Designing a minibinder against DprA

The target was the DNA processing protein DprA from an unclassified Methylobacterium, possibly just one domain of it.

Target sequence: MLARLKSAEPALRANGVASLYLFGSHARDEARDDSDIDVFVDPAPGVTFGFLPFMAAYEAIEAAVGARVDYGTRSGLHPVLRPTIERDAVRVF

Starting binder sequence: QDPEEIFLSILDEMSVNELFEPLFGPLEDFSFEDQAKILKRKLEFIEELIKRVENPEAKRVLRFIYYLLYRRRERIVRVIEEEQ

Co-folded model of the target and the binder:
Amino acid sequence: MLARLKSAEPALRANGVASLYLFGSHARDEARDDSDIDVFVDPAPGVTFGFLPFMAAYEAIEAAVGARVDYGTRSGLHPVLRPTIERDAVRVF
Amino acid sequence: QDPEEIFLSILDEMSVNELFEPLFGPLEDFSFEDQAKILKRKLEFIEELIKRVENPEAKRVLRFIYYLLYRRRERIVRVIEEEQ
């Protein structure tokens, strides 16, 4: 999982992504074959993160993983769930 | 101008936060159960938009927005079920 996500790094950086995190069951090493893949990204600092680059970054992640993923930004995480998600997150790059 | 092309050019100028704050920010004041119900209605509305839109790029964008709301709702539903 991490190696596949890491392979997306050049495409994500080209779209203004500074970091990628894996969370949820895959980050806890508790994933089953049918487990969802959960990721979030941080944009490069000092740059407004555009919606179309955000969508292009998703498509690069989906292509690298070969499946749909649960995707968003750190600031877009549900505020009630965010502390737990950030605690469990594993930095891919 | 074609309304679908206007939609796409507006998106090209907007940040992620400018598009999603109106969709998610107001929901945070509701219970998880009410958030799930509201998201279900929004998903139904977007699904109908996707059927009407003819521009392939506009459809692609709407499908992506649909998927983001769908995953947000799925996560909320999972929390509700775990608390029961």

All structures and binding effects described here were computed, not measured.

Trial 1. The binder received two substitutions, M14Q and R72K. M14, in a loop, shared a backbone hydrogen bond with target F51, while R72, in helix 4, hydrogen-bonded to the backbone of target G76 and rested against H78. The predicted effect was strongly negative, and the starting design remained the current lead. No reliable binding geometry emerged, leaving the cause unclear.

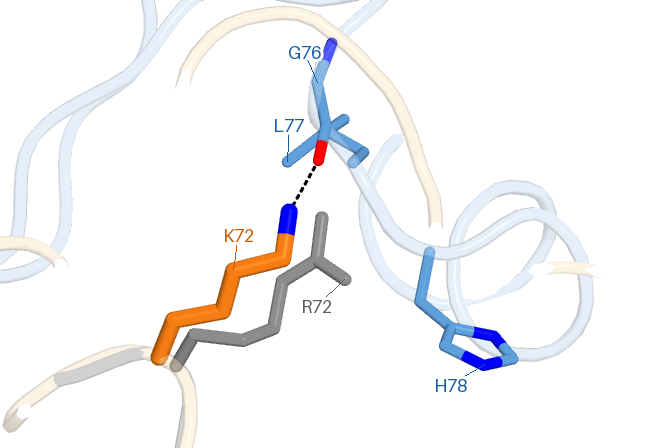
R72K beside target G76, L77 and H78, with the old side chain gray, the new one orange and target residues blue. Throughout, dashed lines are the polar contacts of just the one model drawn; the text follows the consensus of the predictions, so the two can differ.

Trial 2. R60F and L68W both altered helix 4. R60 touched target M55 and formed a salt bridge with E59; L68 lay against target F54. The variant was predicted to bind far worse and could not be placed confidently. A lost charge pair or an oversized tryptophan might have been responsible.

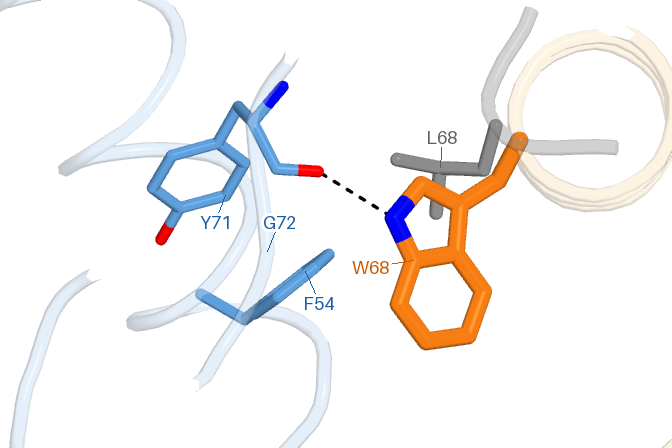
L68W with target F54, Y71 and G72.

Trial 3. F20Q replaced a helix 2 ring that contacted target F51, and Q35L replaced a helix 3 amide hydrogen-bonded to target H78. The predicted effect was roughly neutral, and neither substitution was kept. Q20 only grazed target T73 and G76, and L35 grazed H78. New contacts elsewhere, including binder L27 against target H78 and P79, may have offset the losses.

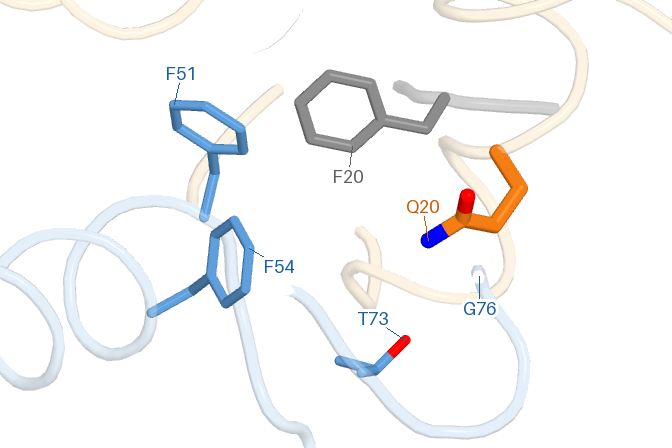
F20Q with target F51, F54, T73 and G76.

Trial 4. Y67K was paired with R72A in helix 4. Y67 lay against target Y58, R68 and V69 and hydrogen-bonded to the V69 backbone; R72 engaged target G76 and H78. Together they were expected to reduce affinity. K67 retained Y58 and formed a salt bridge with target E62, but A72 made no lasting contact. Binder R71 and R75 also lost salt bridges to target D70 and D38, respectively, so the losses plausibly outweighed the new charge pair.

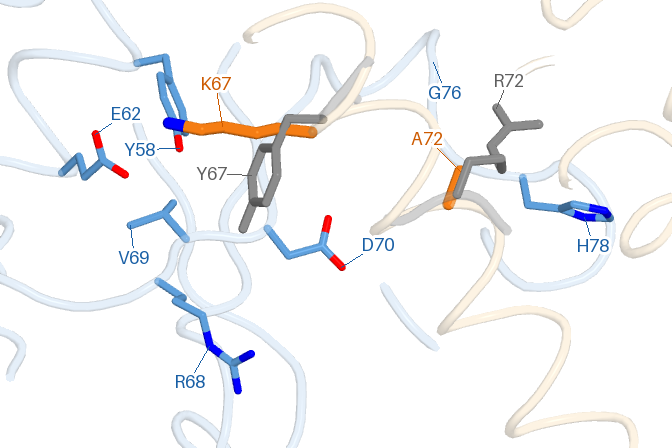
Y67K and R72A with target Y58, E62, R68, V69, D70, G76 and H78.

Trial 5. M14Q returned, now with F64I. M14 supplied the backbone bond to target F51, and F64, in helix 4, nestled among target F51, F54, M55, Y58 and Y71. This design was predicted to bind worse. The binder shifted, Q14 lost steady contact, and I64 reached only M55 and Y58. Isoleucine probably could not span this largely aromatic patch, although either substitution could have contributed.

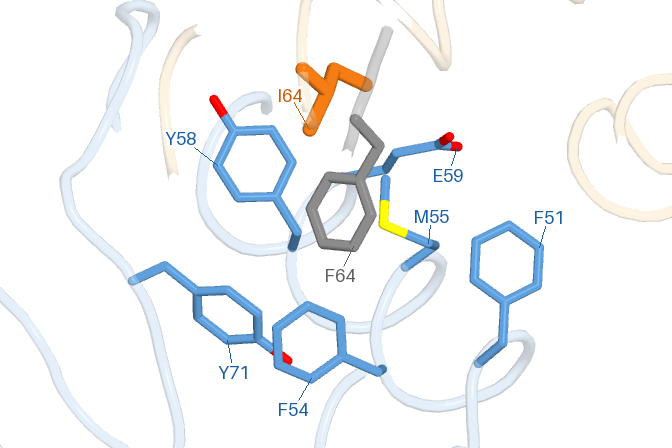
F64I with target F51, F54, M55, Y58, E59 and Y71.

Trial 6. F64Y added a hydroxyl to the ring in that patch, while R72Y replaced the arginine at target G76 and H78. The predicted effect was negative. Y64 gained a hydrogen bond to target E59 but lost F54 and Y71, and Y72 kept H78 without the bond to G76. The hydroxyl may have drawn the ring away from its nonpolar partners.

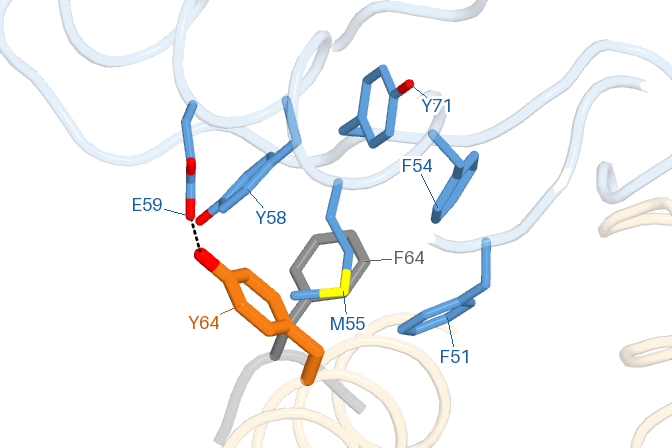
F64Y with target F51, F54, M55, Y58, E59 and Y71.

Trial 7. R71N and E74K changed the charges along helix 4. R71 formed salt bridges with target D36 and D70, whereas E74 had no stable partner. The pair was expected to enhance affinity, and this design became the current lead. N71 still touched D70, and K74 took over the salt bridge to D36. Exchanging a negative charge for a positive one near these aspartates probably helped, though the two substitutions were not tested apart.

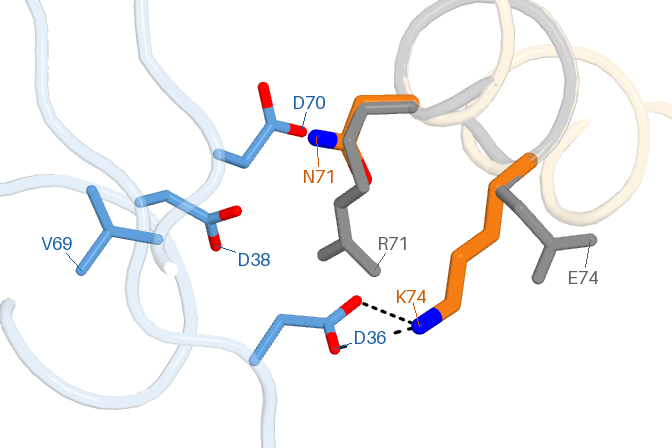
R71N and E74K with target D36, D38, V69 and D70.

Trial 8. L19F was combined with Y67K. L19, in helix 2, contacted target F51, and Y67 lay against target Y58, R68 and V69. The variant was predicted to bind better and took over as the current lead. F19 kept F51, perhaps benefiting from ring-to-ring packing. K67 lay along Y58, hydrogen-bonded to it and paired with target E62. Lysine had also appeared here in trial 4, so its value may have depended on the accompanying changes, including whether R72 remained.

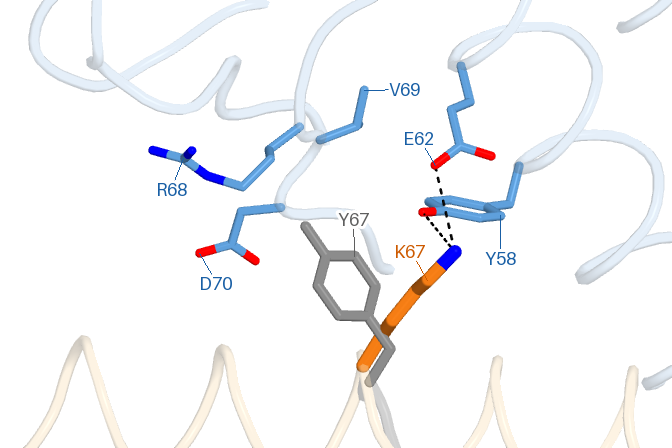
Y67K with target Y58, E62, R68, V69 and D70.

Trial 9. S15T and V16A sat where the loop entered helix 2. S15 brushed target residues T48 to F51; V16 contacted target F49 and F54 and shared a backbone hydrogen bond with F49. The predicted effect was negative, so the current lead stood. T15 behaved much like serine. A16 preserved the backbone bond but no longer packed against F49, suggesting that alanine was too small.

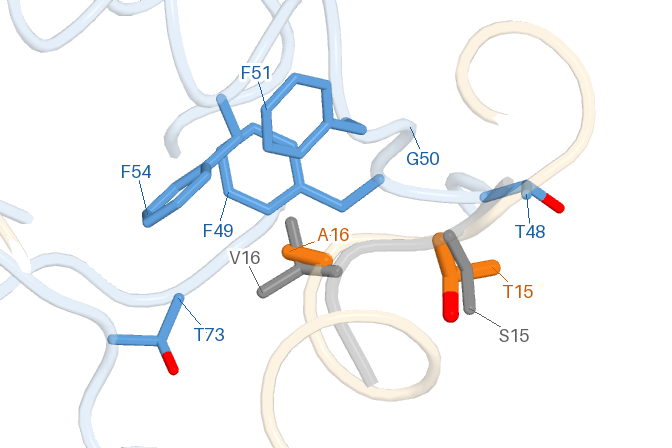
V16A and S15T with target T48, F49, G50, F51, F54 and T73.

Trial 10. L11I in helix 1 and V61I in helix 4 altered residues touching target F51 and M55, respectively. These substitutions were expected to enhance affinity, and both entered the current lead. Each isoleucine kept the earlier contact and also reached target L52. A change of branching and one extra carbon apparently fitted this hydrophobic surface more closely.

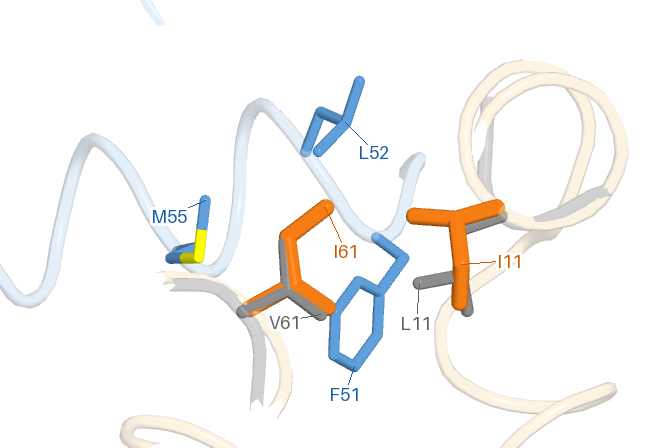
V61I and L11I with target F51, L52 and M55.

Trial 11. V16A was tried with A36V. V16 lay against target F49 and F54, while A36, in helix 3, had no persistent target contact. The design was predicted to bind worse. V36 found no partner, and A16 again lost its packing against F49. The same loss with two different companion substitutions pointed to V16A as the likely cause.

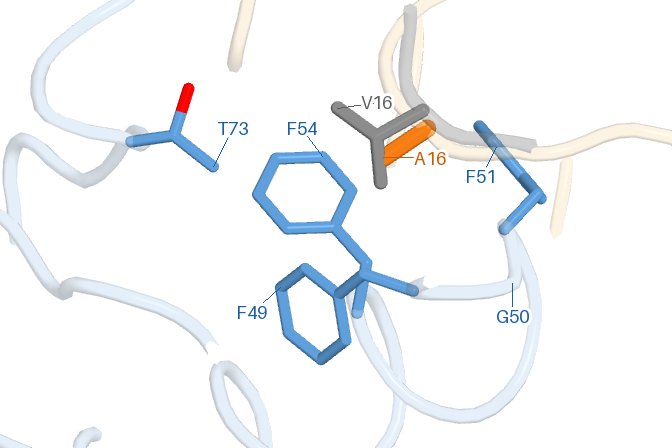
V16A with target F49, G50, F51, F54 and T73.

Trial 12. F20Y modified a ring that now rested on target F54, and K42L replaced a helix 3 residue with no regular target contact. Predicted affinity was essentially unchanged, and the current lead was retained. Y20 kept F54 and added target G76, while L42 made no lasting contact. Together with trial 3, this suggested that position 20 was tolerant.

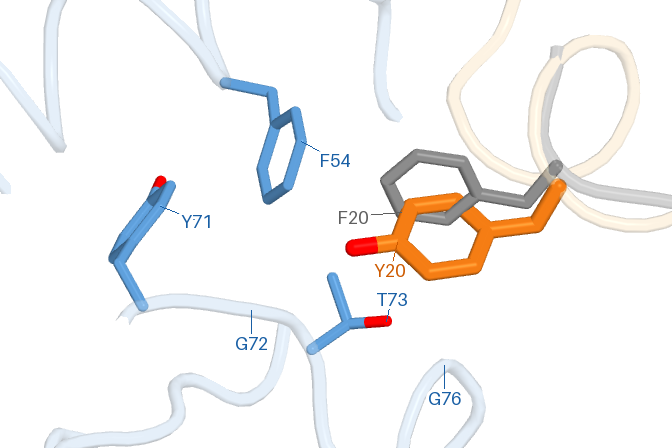
F20Y with target F54, Y71, G72, T73 and G76.

Trial 13. K67Q and R75M removed two positive charges from helix 4. K67 engaged target Y58 and E62; R75 touched target F23 and L81 and formed salt bridges with D38 and D70. The pair was expected to reduce affinity. Q67 only skimmed Y58, and M75 kept just L81. Binder K74 picked up target D70, but that apparently could not replace three lost salt bridges.

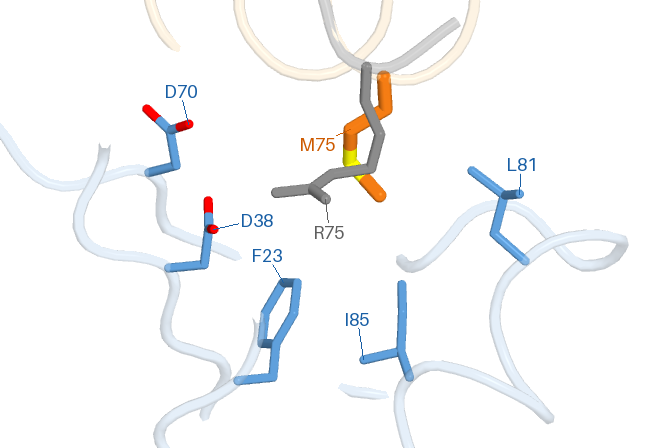
R75M with target F23, D38, D70, L81 and I85.

Trial 14. M14F changed the loop residue backbone-bonded to target F51, and E28P changed a helix 2 residue resting on target P79. The predicted effect was strongly negative. F14 lost the bond and P28 lost contact, even though binder D12 gained hydrogen bonds to the target backbone. The bulky ring may have disturbed the loop, or proline may have distorted the helix.

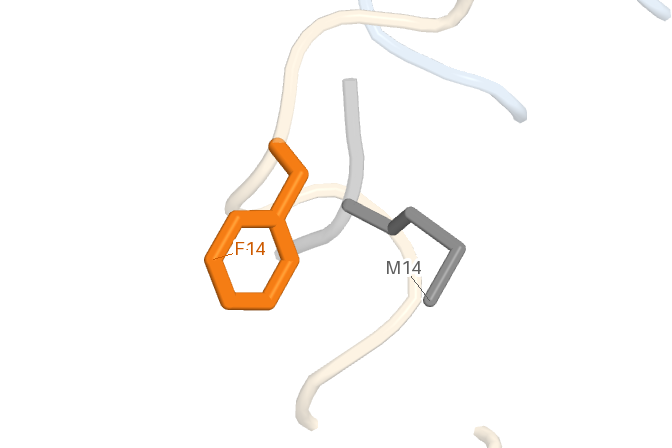
M14F, with no target residue near enough to be drawn.

Trial 15. E28D shortened the side chain touching target P79, and Q35Y replaced the amide bonded to target H78. The variant was predicted to bind worse. D28 no longer held P79, Y35 met H78 without a hydrogen bond, and binder I76 lost its contact with H78. The larger ring may have crowded this target loop.

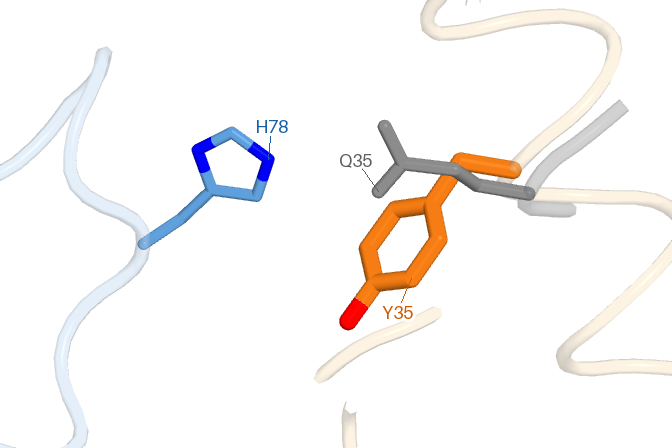
Q35Y with target H78.

Trial 16. F64A was joined by R72E. F64 covered the target's aromatic patch, and R72 held target G76 and H78. The combination was expected to reduce affinity sharply. A64 touched only target M55, E72 hardly met H78, and binder I61 and I65 lost contacts too. Removing the ring probably left a cavity, while glutamate could not donate a hydrogen bond to the G76 backbone.

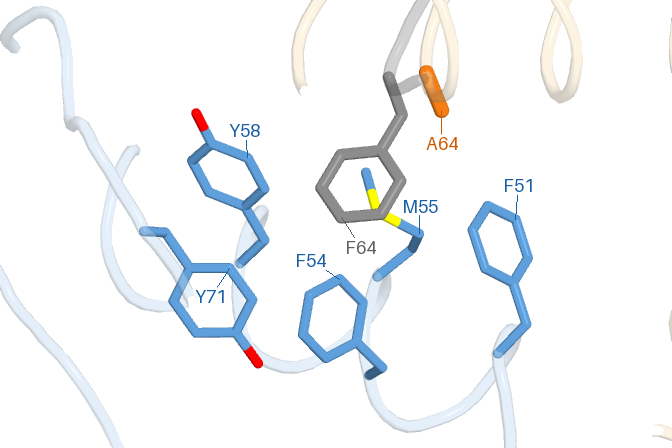
F64A with target F51, F54, M55, Y58 and Y71.

Trial 17. Q35R and F64K put positive charges in place of the amide at target H78 and the ring in the aromatic patch. The design was predicted to bind far worse. With no trustworthy model of the complex, the contacts offered no explanation, though burying lysine among nonpolar residues is generally costly.

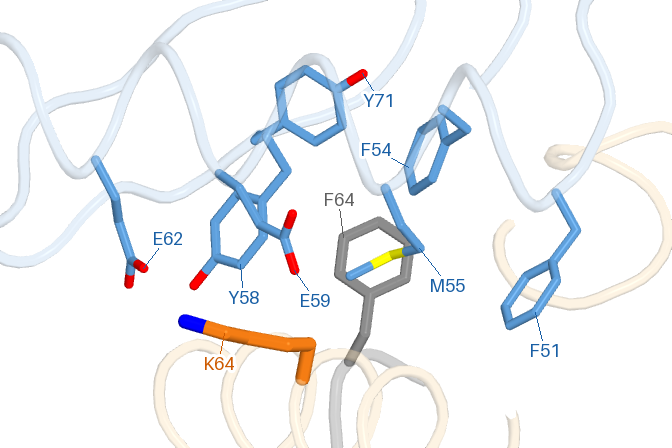
F64K with target F51, F54, M55, Y58, E59, E62 and Y71.

Trial 18. S15Q and V16S changed the serine brushing target T48 to F51 and the valine against target F49 and F54. The predicted effect was strongly negative. Neither new residue held a contact, binder M14 lost its backbone bond, and binder I11 and D12 lost target L52. A small polar residue at position 16 probably failed to anchor this segment, though S15Q may have contributed.

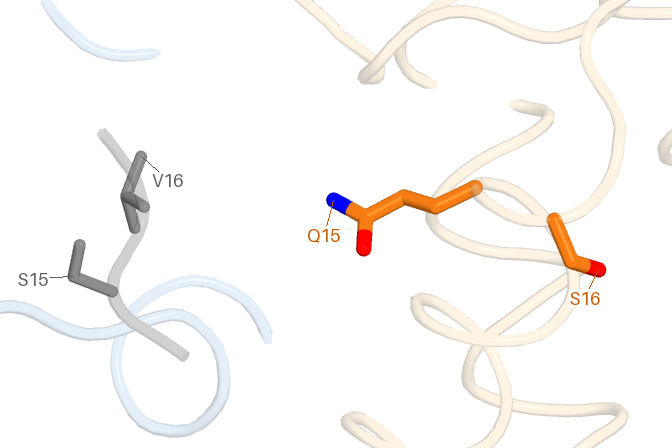
V16S and S15Q, with the old binder overlaid on the new pose and no target residue near enough to be drawn.

The best design overall came from trial 10 and carried L11I, L19F, V61I, Y67K, R71N and E74K. It was predicted to bind far better than the starting design, with a confidently modelled interface.

Final binder sequence: QDPEEIFLSIIDEMSVNEFFEPLFGPLEDFSFEDQAKILKRKLEFIEELIKRVENPEAKRILRFIYKLLYNRRKRIVRVIEEEQ

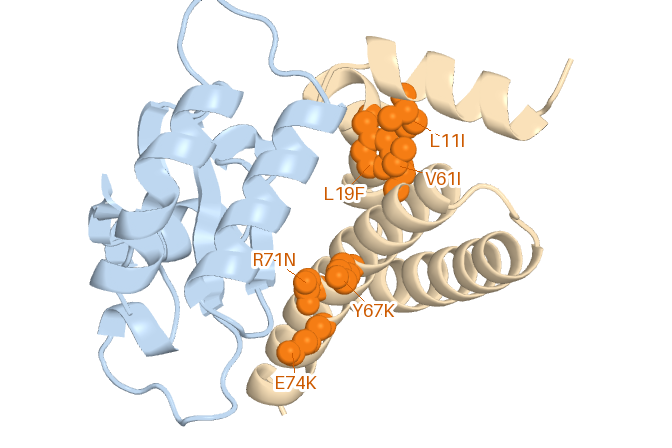
The final complex, with the target pale blue, the binder pale orange and side chains that differ from the start as orange spheres.

The predictions favored nonpolar coverage of target F49, F51, L52, F54, M55 and Y58. On the binder, that meant phenylalanine at 64, valine at 16, isoleucine at 11 and 61, phenylalanine at 19 and leucine at 68, with backbone hydrogen bonds from positions 14 and 16. They also favored positive side chains facing the target's acids: R60 at E59, K67 at E62, K74 at D36, and R75 at D38 and D70, with neutral asparagine at 71. Binder R72, F32, Q35 and E28 held the target segment from G76 to V80.

Binder position 20 appeared flexible. The changes to avoid, by these predictions, were shrinking V16, replacing M14, F64 or R72, and removing the charges at 67 and 75 together. Because substitutions always came in pairs, these preferences for individual positions remained inferences.